Engineer: The target is small, acid-soluble spore protein H from Bacillaceae, or possibly one domain of it.

Target sequence: MRQEVIIIDIQRAQEIMNATNKINVHYRGIPVYLQEVHTNTKTATILPLDELNNEQVVDLDGLFETGP

Starting antibody Fv: VH: QVQLVQSGAEVKKPGSSVKVSCKASGGTFSSYAISWVRQAPGQGLEWMGGISISDGITNYAQKFQGRVTITADESTSTAYMELSSLRSEDTAVYYCARGSGLSVGRALDYWGRGTLVTVSS VL: DIQMTQSPSTLSASVGDRVTITCRASEGVIFAVAWYQQKPGKAPKLLIYKASILQSGVPSRFSGSRSGTEFTLTISSLQPDDFATYYCQQYYNNRPTFGGGTKVEIK

Predicted structure:
Amino acid sequence: MRQEVIIIDIQRAQEIMNATNKINVHYRGIPVYLQEVHTNTKTATILPLDELNNEQVVDLDGLFETGP
Amino acid sequence: QVQLVQSGAEVKKPGSSVKVSCKASGGTFSSYAISWVRQAPGQGLEWMGGISISDGITNYAQKFQGRVTITADESTSTAYMELSSLRSEDTAVYYCARGSGLSVGRALDYWGRGTLVTVSS
Amino acid sequence: DIQMTQSPSTLSASVGDRVTITCRASEGVIFAVAWYQQKPGKAPKLLIYKASILQSGVPSRFSGSRSGTEFTLTISSLQPDDFATYYCQQYYNNRPTFGGGTKVEIK
Repeated sequence: MRQEVIIIDIQRAQEIMNATNKINVHYRGIPVYLQEVHTNTKTATILPLDELNNEQVVDLDGLFETGP
Repeated sequence: QVQLVQSGAEVKKPGSSVKVSCKASGGTFSSYAISWVRQAPGQGLEWMGGISISDGITNYAQKFQGRVTITADESTSTAYMELSSLRSEDTAVYYCARGSGLSVGRALDYWGRGTLVTVSS
Repeated sequence: DIQMTQSPSTLSASVGDRVTITCRASEGVIFAVAWYQQKPGKAPKLLIYKASILQSGVPSRFSGSRSGTEFTLTISSLQPDDFATYYCQQYYNNRPTFGGGTKVEIK
């Protein structure tokens, strides 16, 4: 089954960050914890779930939302 | 210096409502999330709910859903918590606390001094 | 909701002892756990966030660790100022929850 790529814009990123239960987000195929959204730069601070000590700031364009 | 100043102690009758205020100073109010945490006498800490100031989005603990309303007024840098249908077991100290970030799921780095609410007949 | 099971509920220790308090999360919370200290009549004070990072101004005798869903607060050499109640908290989602607390009593 092919997953559709859902583009995460600034508003959707803020909705994800405020959701009661965590929504699954990936960066370049790696599941990440979305820690903060930076609207001025269209970036986000993320933590790869397989490298919790590797905090990164990435462009929102690289983030994908996937279902459970 | 971030400071959270809460309104004074209140004595309420069962069935009434209480509204506690939390005025923030220092930092940028719209960059916070404000949480409300209560503590009954001799008991532990209980998160009630919170508000993302910039987005106005609220989240409530399941236990308080339907009885608690959290609001904020950016012009006065003040958050409010209103608890309705008060019962004697709602007697507690009510704290406001700040999470540094735009969502309520944050560690709470600054706390108000607490507001004692006593519910008695 | 995610439950935080904290133990023990009370512990007695002497000055200089190593003290360990644990919390277990009912599901995965990654590192999103904080520890708080509360003294009688006072608001809680943040000690540790992200499971292991000391808040500014917190003495280095406090440390935190994570193993899976189990989180530990350690005081390496208990001091008289450390008599207090300690709480863990998960903040993984937008419904944070606290553990039940651990009262540390000085023998």

Where is the site?

Analyst: It spans a helix bearing Gln14, Met17 and Asn18, strands bearing Tyr33, Gln35, Glu36 and Leu47, and loops bearing Thr20, Lys22, Leu52 and Glu55. Numbering is sequential along each chain; antibody residues carry VH or VL, and all others are the target's. Structures and outcomes alike are computed, not measured.

Engineer: What does VL K50S do?

Analyst: VL Lys50, in CDR-L2, only grazes Gln35 and Glu55. The mutant is far less likely to bind, by the model. No reliable pose emerges, so the positive charge near Glu55 may matter more than those faint contacts suggest.

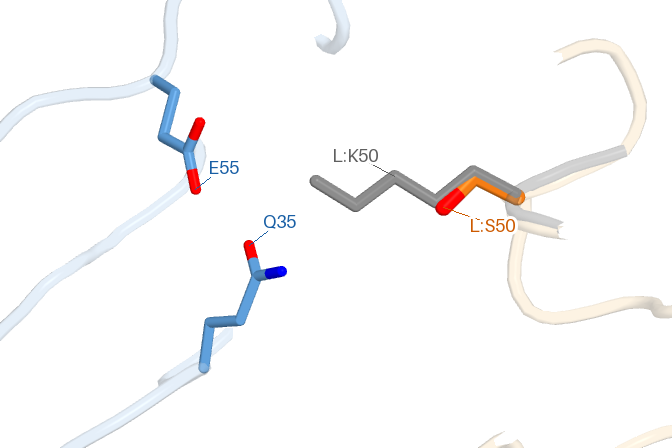
VL K50S overlaid on the baseline pose near Gln35 and Glu55, with the old side chain gray, the new orange and target residues blue. Only one of the repeated predictions is pictured each time, with dashes for its possible hydrogen bonds; the text counts only contacts that most of the models share.

Engineer: And VL N94A?

Analyst: VL Asn94, in CDR-L3, hydrogen-bonds to the backbone from Met17 to Thr20. The model makes this mutant more likely to bind, and it becomes the baseline. Alanine rests against Asn18 and forms a backbone bond with Ala19. VH Asp55 and VH Asn59 each lose a hydrogen bond, but VH Leu102 and VH Ser103 gain bonds to the helix. The smaller residue may let CDR-H3 settle closer.

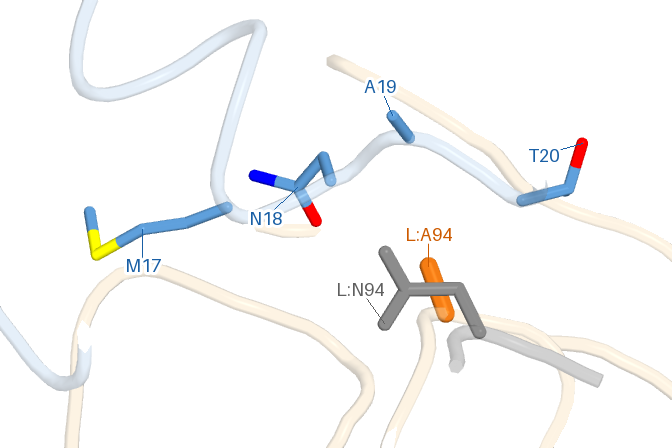
VL N94A beside Met17, Asn18, Ala19 and Thr20.

Engineer: What about VH S103P?

Analyst: VH Ser103, in CDR-H3, lies against Met17 and hydrogen-bonds to its backbone. Predicted binding becomes far less likely. The pose is uncertain; proline has no hydrogen-bond donor and may distort the loop.

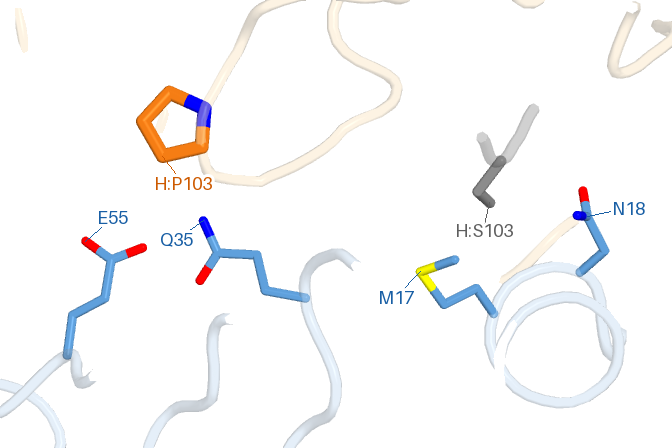
VH S103P overlaid on the baseline pose near Met17 and Asn18.

Engineer: How does VL Y91M fare?

Analyst: VL Tyr91 merely brushes Tyr33. By the model, the mutant is less likely to bind. Methionine is just as peripheral, but VH Arg106 loses its salt bridge with Glu36, so the ring may support CDR-H3.

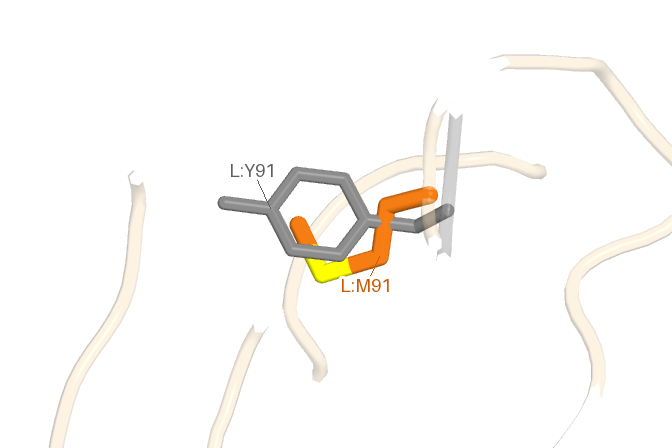
VL Y91M, with no target residue close enough to draw.

Engineer: Suppose we take VH S103D.

Analyst: That replaces the serine hydroxyl at Met17's backbone, and binding is predicted to be less likely. Aspartate still touches Met17 but loses the hydrogen bond. VH Leu102 loses backbone bonds to Asn18 and Glu36, though VH Ser54 gains a bond to Gln14. A carboxylate probably cannot replace serine as a donor.

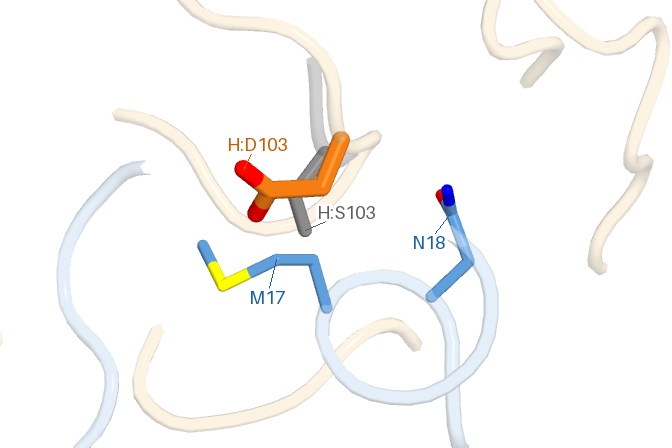
VH S103D beside Met17 and Asn18.

Engineer: And the neutral counterpart, VH S103N?

Analyst: The same serine bond to Met17 is at stake. This mutant is also less likely to bind in the model. Asparagine touches Met17 but loses the same three bonds, suggesting that geometry matters beyond charge.

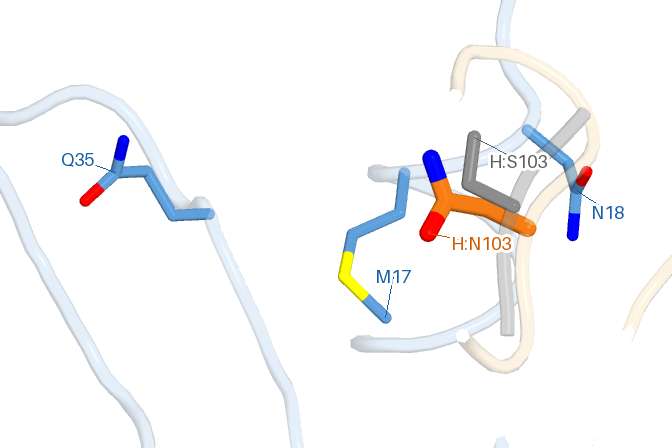
VH S103N beside Met17, Asn18 and Gln35.

Engineer: What happens with VH R106K?

Analyst: VH Arg106 forms a salt bridge with Glu36 and a hydrogen bond to Gln35's backbone. The mutant is about as likely to bind, by the model, and arginine stays. Lysine keeps both interactions, so either positive side chain seems adequate, although VH Ser103 loses its bond to Met17.

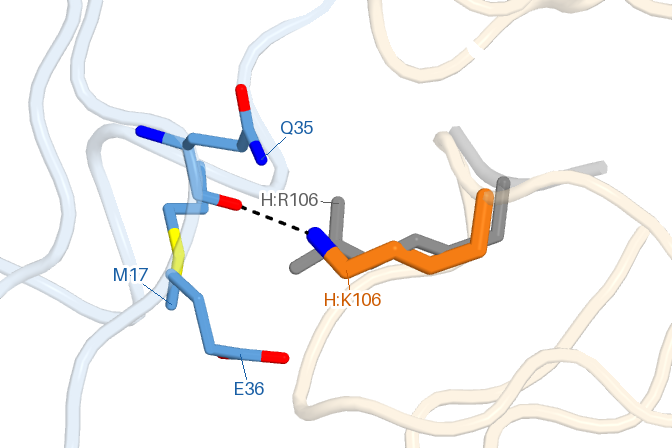
VH R106K beside Met17, Gln35 and Glu36.

Engineer: How about VH S103F?

Analyst: A ring replaces the small serine bonded to Met17. The model rates binding less likely. Phenylalanine reaches Met17 and Val37, but the hydrogen bond goes, as do VH Asn59's bond to Asn18 and two contacts with Gln14. Its bulk may displace the neighboring loops.

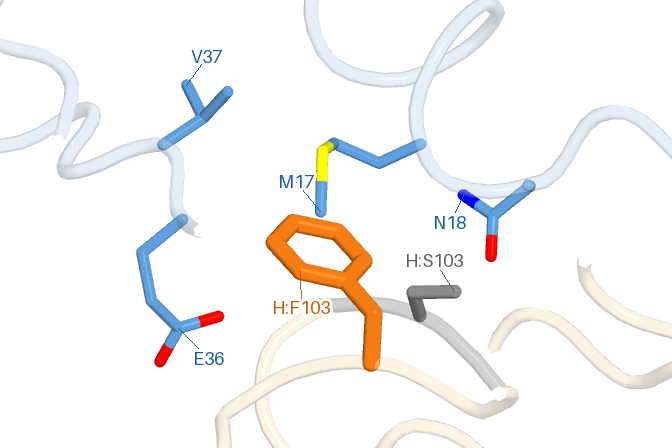
VH S103F beside Met17, Asn18, Glu36 and Val37.

Engineer: What does VL K50P give?

Analyst: In this baseline, VL Lys50 forms a salt bridge with Glu55. The mutant is much less likely to bind, by the model. As with serine, there is no trustworthy pose, which points to the lost lysine as the shared cause.

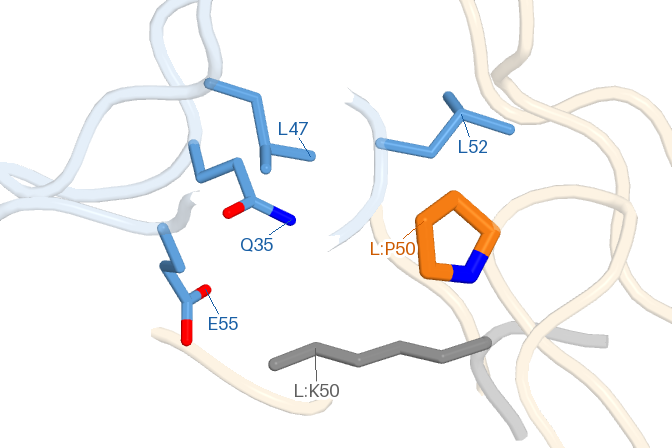
VL K50P near Gln35, Leu47, Leu52 and Glu55.

Engineer: And VH V104T?

Analyst: VH Val104 hydrogen-bonds to Asn18 through its own backbone. Binding becomes more likely in the model, and this mutation joins the baseline. Threonine keeps that bond and adds nothing, so the contacts leave the gain unexplained.

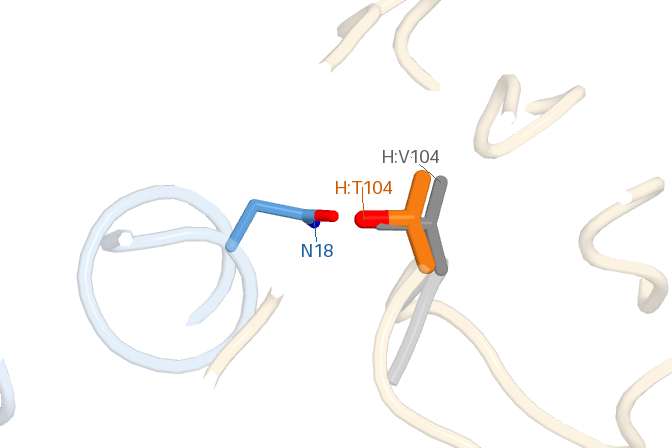
VH V104T beside Asn18.

Engineer: What about VL I30L?

Analyst: VL Ile30, in CDR-L1, nestles against Tyr33 and Leu52. The prediction is a mutant less likely to bind. Leucine keeps Tyr33 but trades Leu52 for Leu49, apparently a poorer fit to this hydrophobic patch.

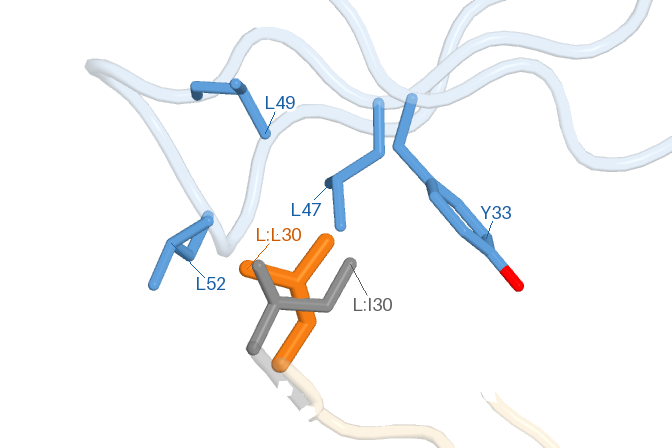
VL I30L among Tyr33, Leu47, Leu49 and Leu52.

Engineer: And VL I30M?

Analyst: Again the isoleucine spanning Tyr33 and Leu52 is replaced. The model finds binding far less likely. Methionine meets Leu49 and Leu52 but leaves Tyr33, so holding that ring and Leu52 together may be what counts.

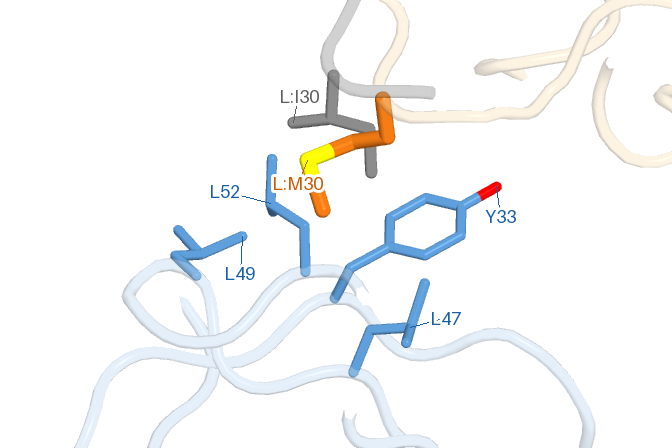
VL I30M among Tyr33, Leu47, Leu49 and Leu52.

Engineer: How does VL Y92S come out?

Analyst: VL Tyr92 lies against Lys22 and Tyr33, and its backbone hydrogen-bonds to Tyr33. This mutant is far less likely to bind, by the model. Serine hardly reaches Tyr33, and new contacts from VL Ile30 and VL Phe31 evidently cannot replace the broad aromatic surface.

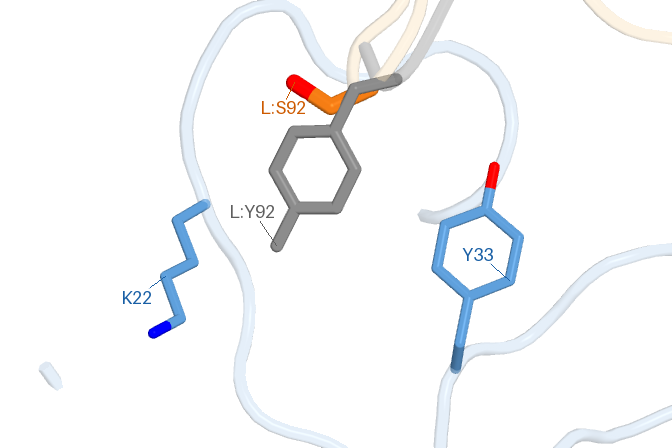
VL Y92S beside Lys22 and Tyr33.

Engineer: What of VH D55S?

Analyst: VH Asp55, in CDR-H2, sits against Gln14. The model calls the mutant more likely to bind, so it becomes the baseline. Serine keeps the contact, while VH Ser54 gains a hydrogen bond to Gln14. A smaller, uncharged residue may sit more easily by a helix that carries Glu15.

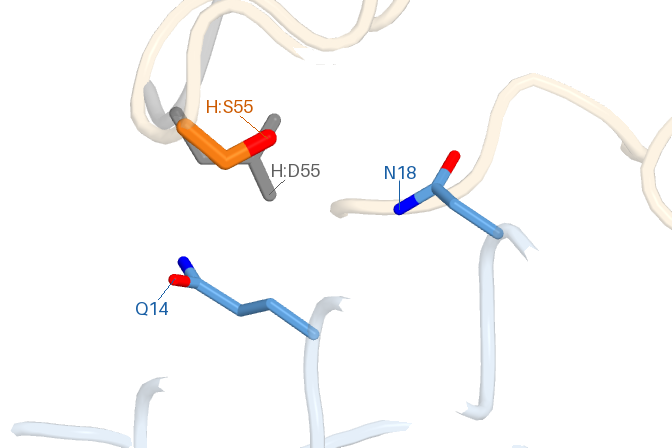
VH D55S beside Gln14 and Asn18.

Engineer: And VH S103G?

Analyst: That removes the side chain bonded to Met17. Predicted binding is less likely. Glycine only skims Met17 and Asn18, and VH Leu102 loses its Met17 contact and its bond to Glu36. Smallness alone seems insufficient without the hydroxyl.

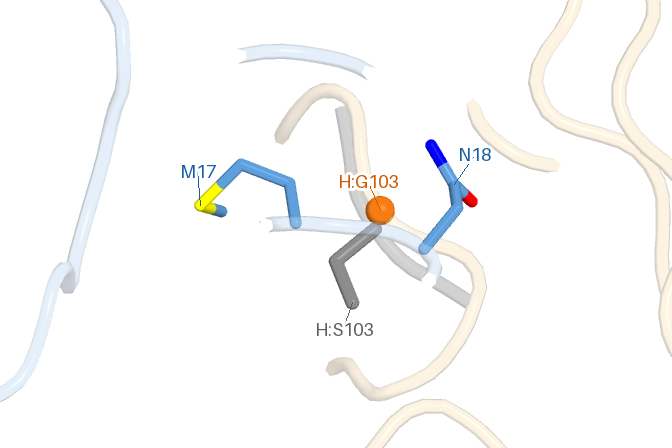
VH S103G beside Met17 and Asn18.

Engineer: What does VL A32M do?

Analyst: VL Ala32 has no consistent contact with the target. By the model, the mutant is more likely to bind, and it is carried forward. Methionine reaches Tyr33, while VL Phe31 gains Leu47 and VH Ile57 gains Gln14. The longer nonpolar side chain probably fills a gap beside the ring.

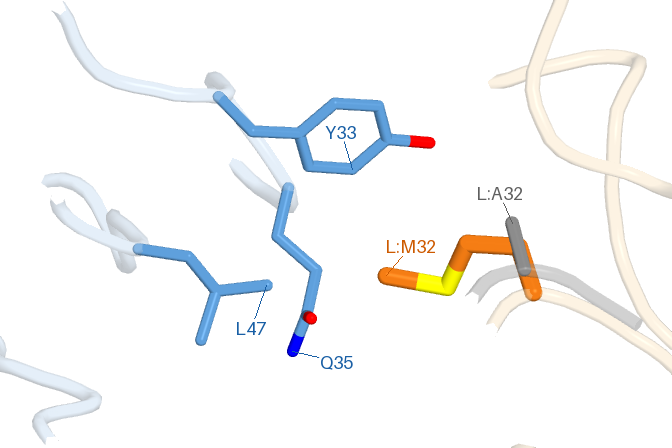
VL A32M beside Tyr33, Gln35 and Leu47.

Engineer: What about VL I30L on this baseline?

Analyst: VL Ile30 still touches Tyr33 and Leu52. The mutant is about equally likely to bind in the model, so isoleucine stays. This time leucine holds both partners and adds Leu49, which may explain why it costs nothing. The same mutation can fare differently as its surroundings change.

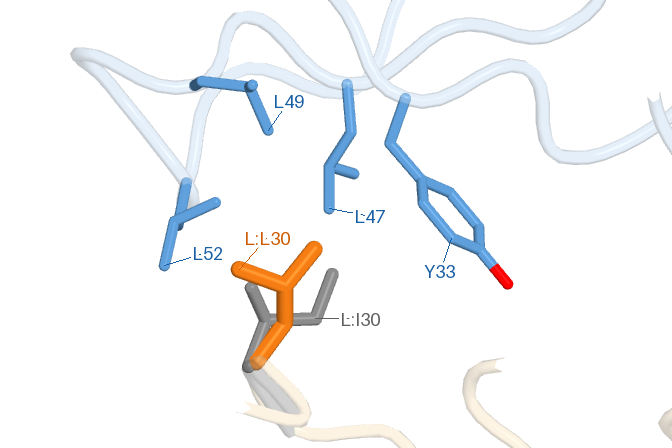
VL I30L among Tyr33, Leu47, Leu49 and Leu52.

Engineer: Which design is best overall?

Analyst: The one with VH D55S/V104T and VL A32M/N94A. It has a confidently predicted interface and is far more likely to bind than the start, by the model.

Final sequence: VH: QVQLVQSGAEVKKPGSSVKVSCKASGGTFSSYAISWVRQAPGQGLEWMGGISISSGITNYAQKFQGRVTITADESTSTAYMELSSLRSEDTAVYYCARGSGLSTGRALDYWGRGTLVTVSS VL: DIQMTQSPSTLSASVGDRVTITCRASEGVIFMVAWYQQKPGKAPKLLIYKASILQSGVPSRFSGSRSGTEFTLTISSLQPDDFATYYCQQYYNARPTFGGGTKVEIK

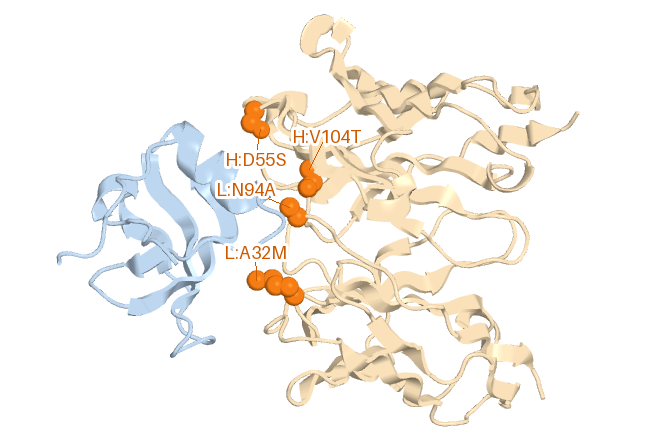
The final complex, with the target pale blue, the binder pale orange and the mutated side chains as orange spheres.

Engineer: So what does this target want from a binder?

Analyst: The predictions favor hydrophobic and aromatic cover around Tyr33, Leu47 and Leu52, supplied by VL Ile30, VL Phe31, VL Met32 and VL Tyr92. They favor positive partners for the glutamates: VL Lys50 for Glu55, and arginine or lysine at VH 106 for Glu36. Along the helix they prefer compact side chains, namely VH Ser55 at Gln14, VL Ala94 and VH Thr104 at Asn18, and VH Ser103 bonded to Met17's backbone. They disfavor every tested replacement of VH Ser103 or VL Lys50, losing the rings at VL 91 and VL 92, and any residue at VL 30 that lets go of Tyr33 or Leu52.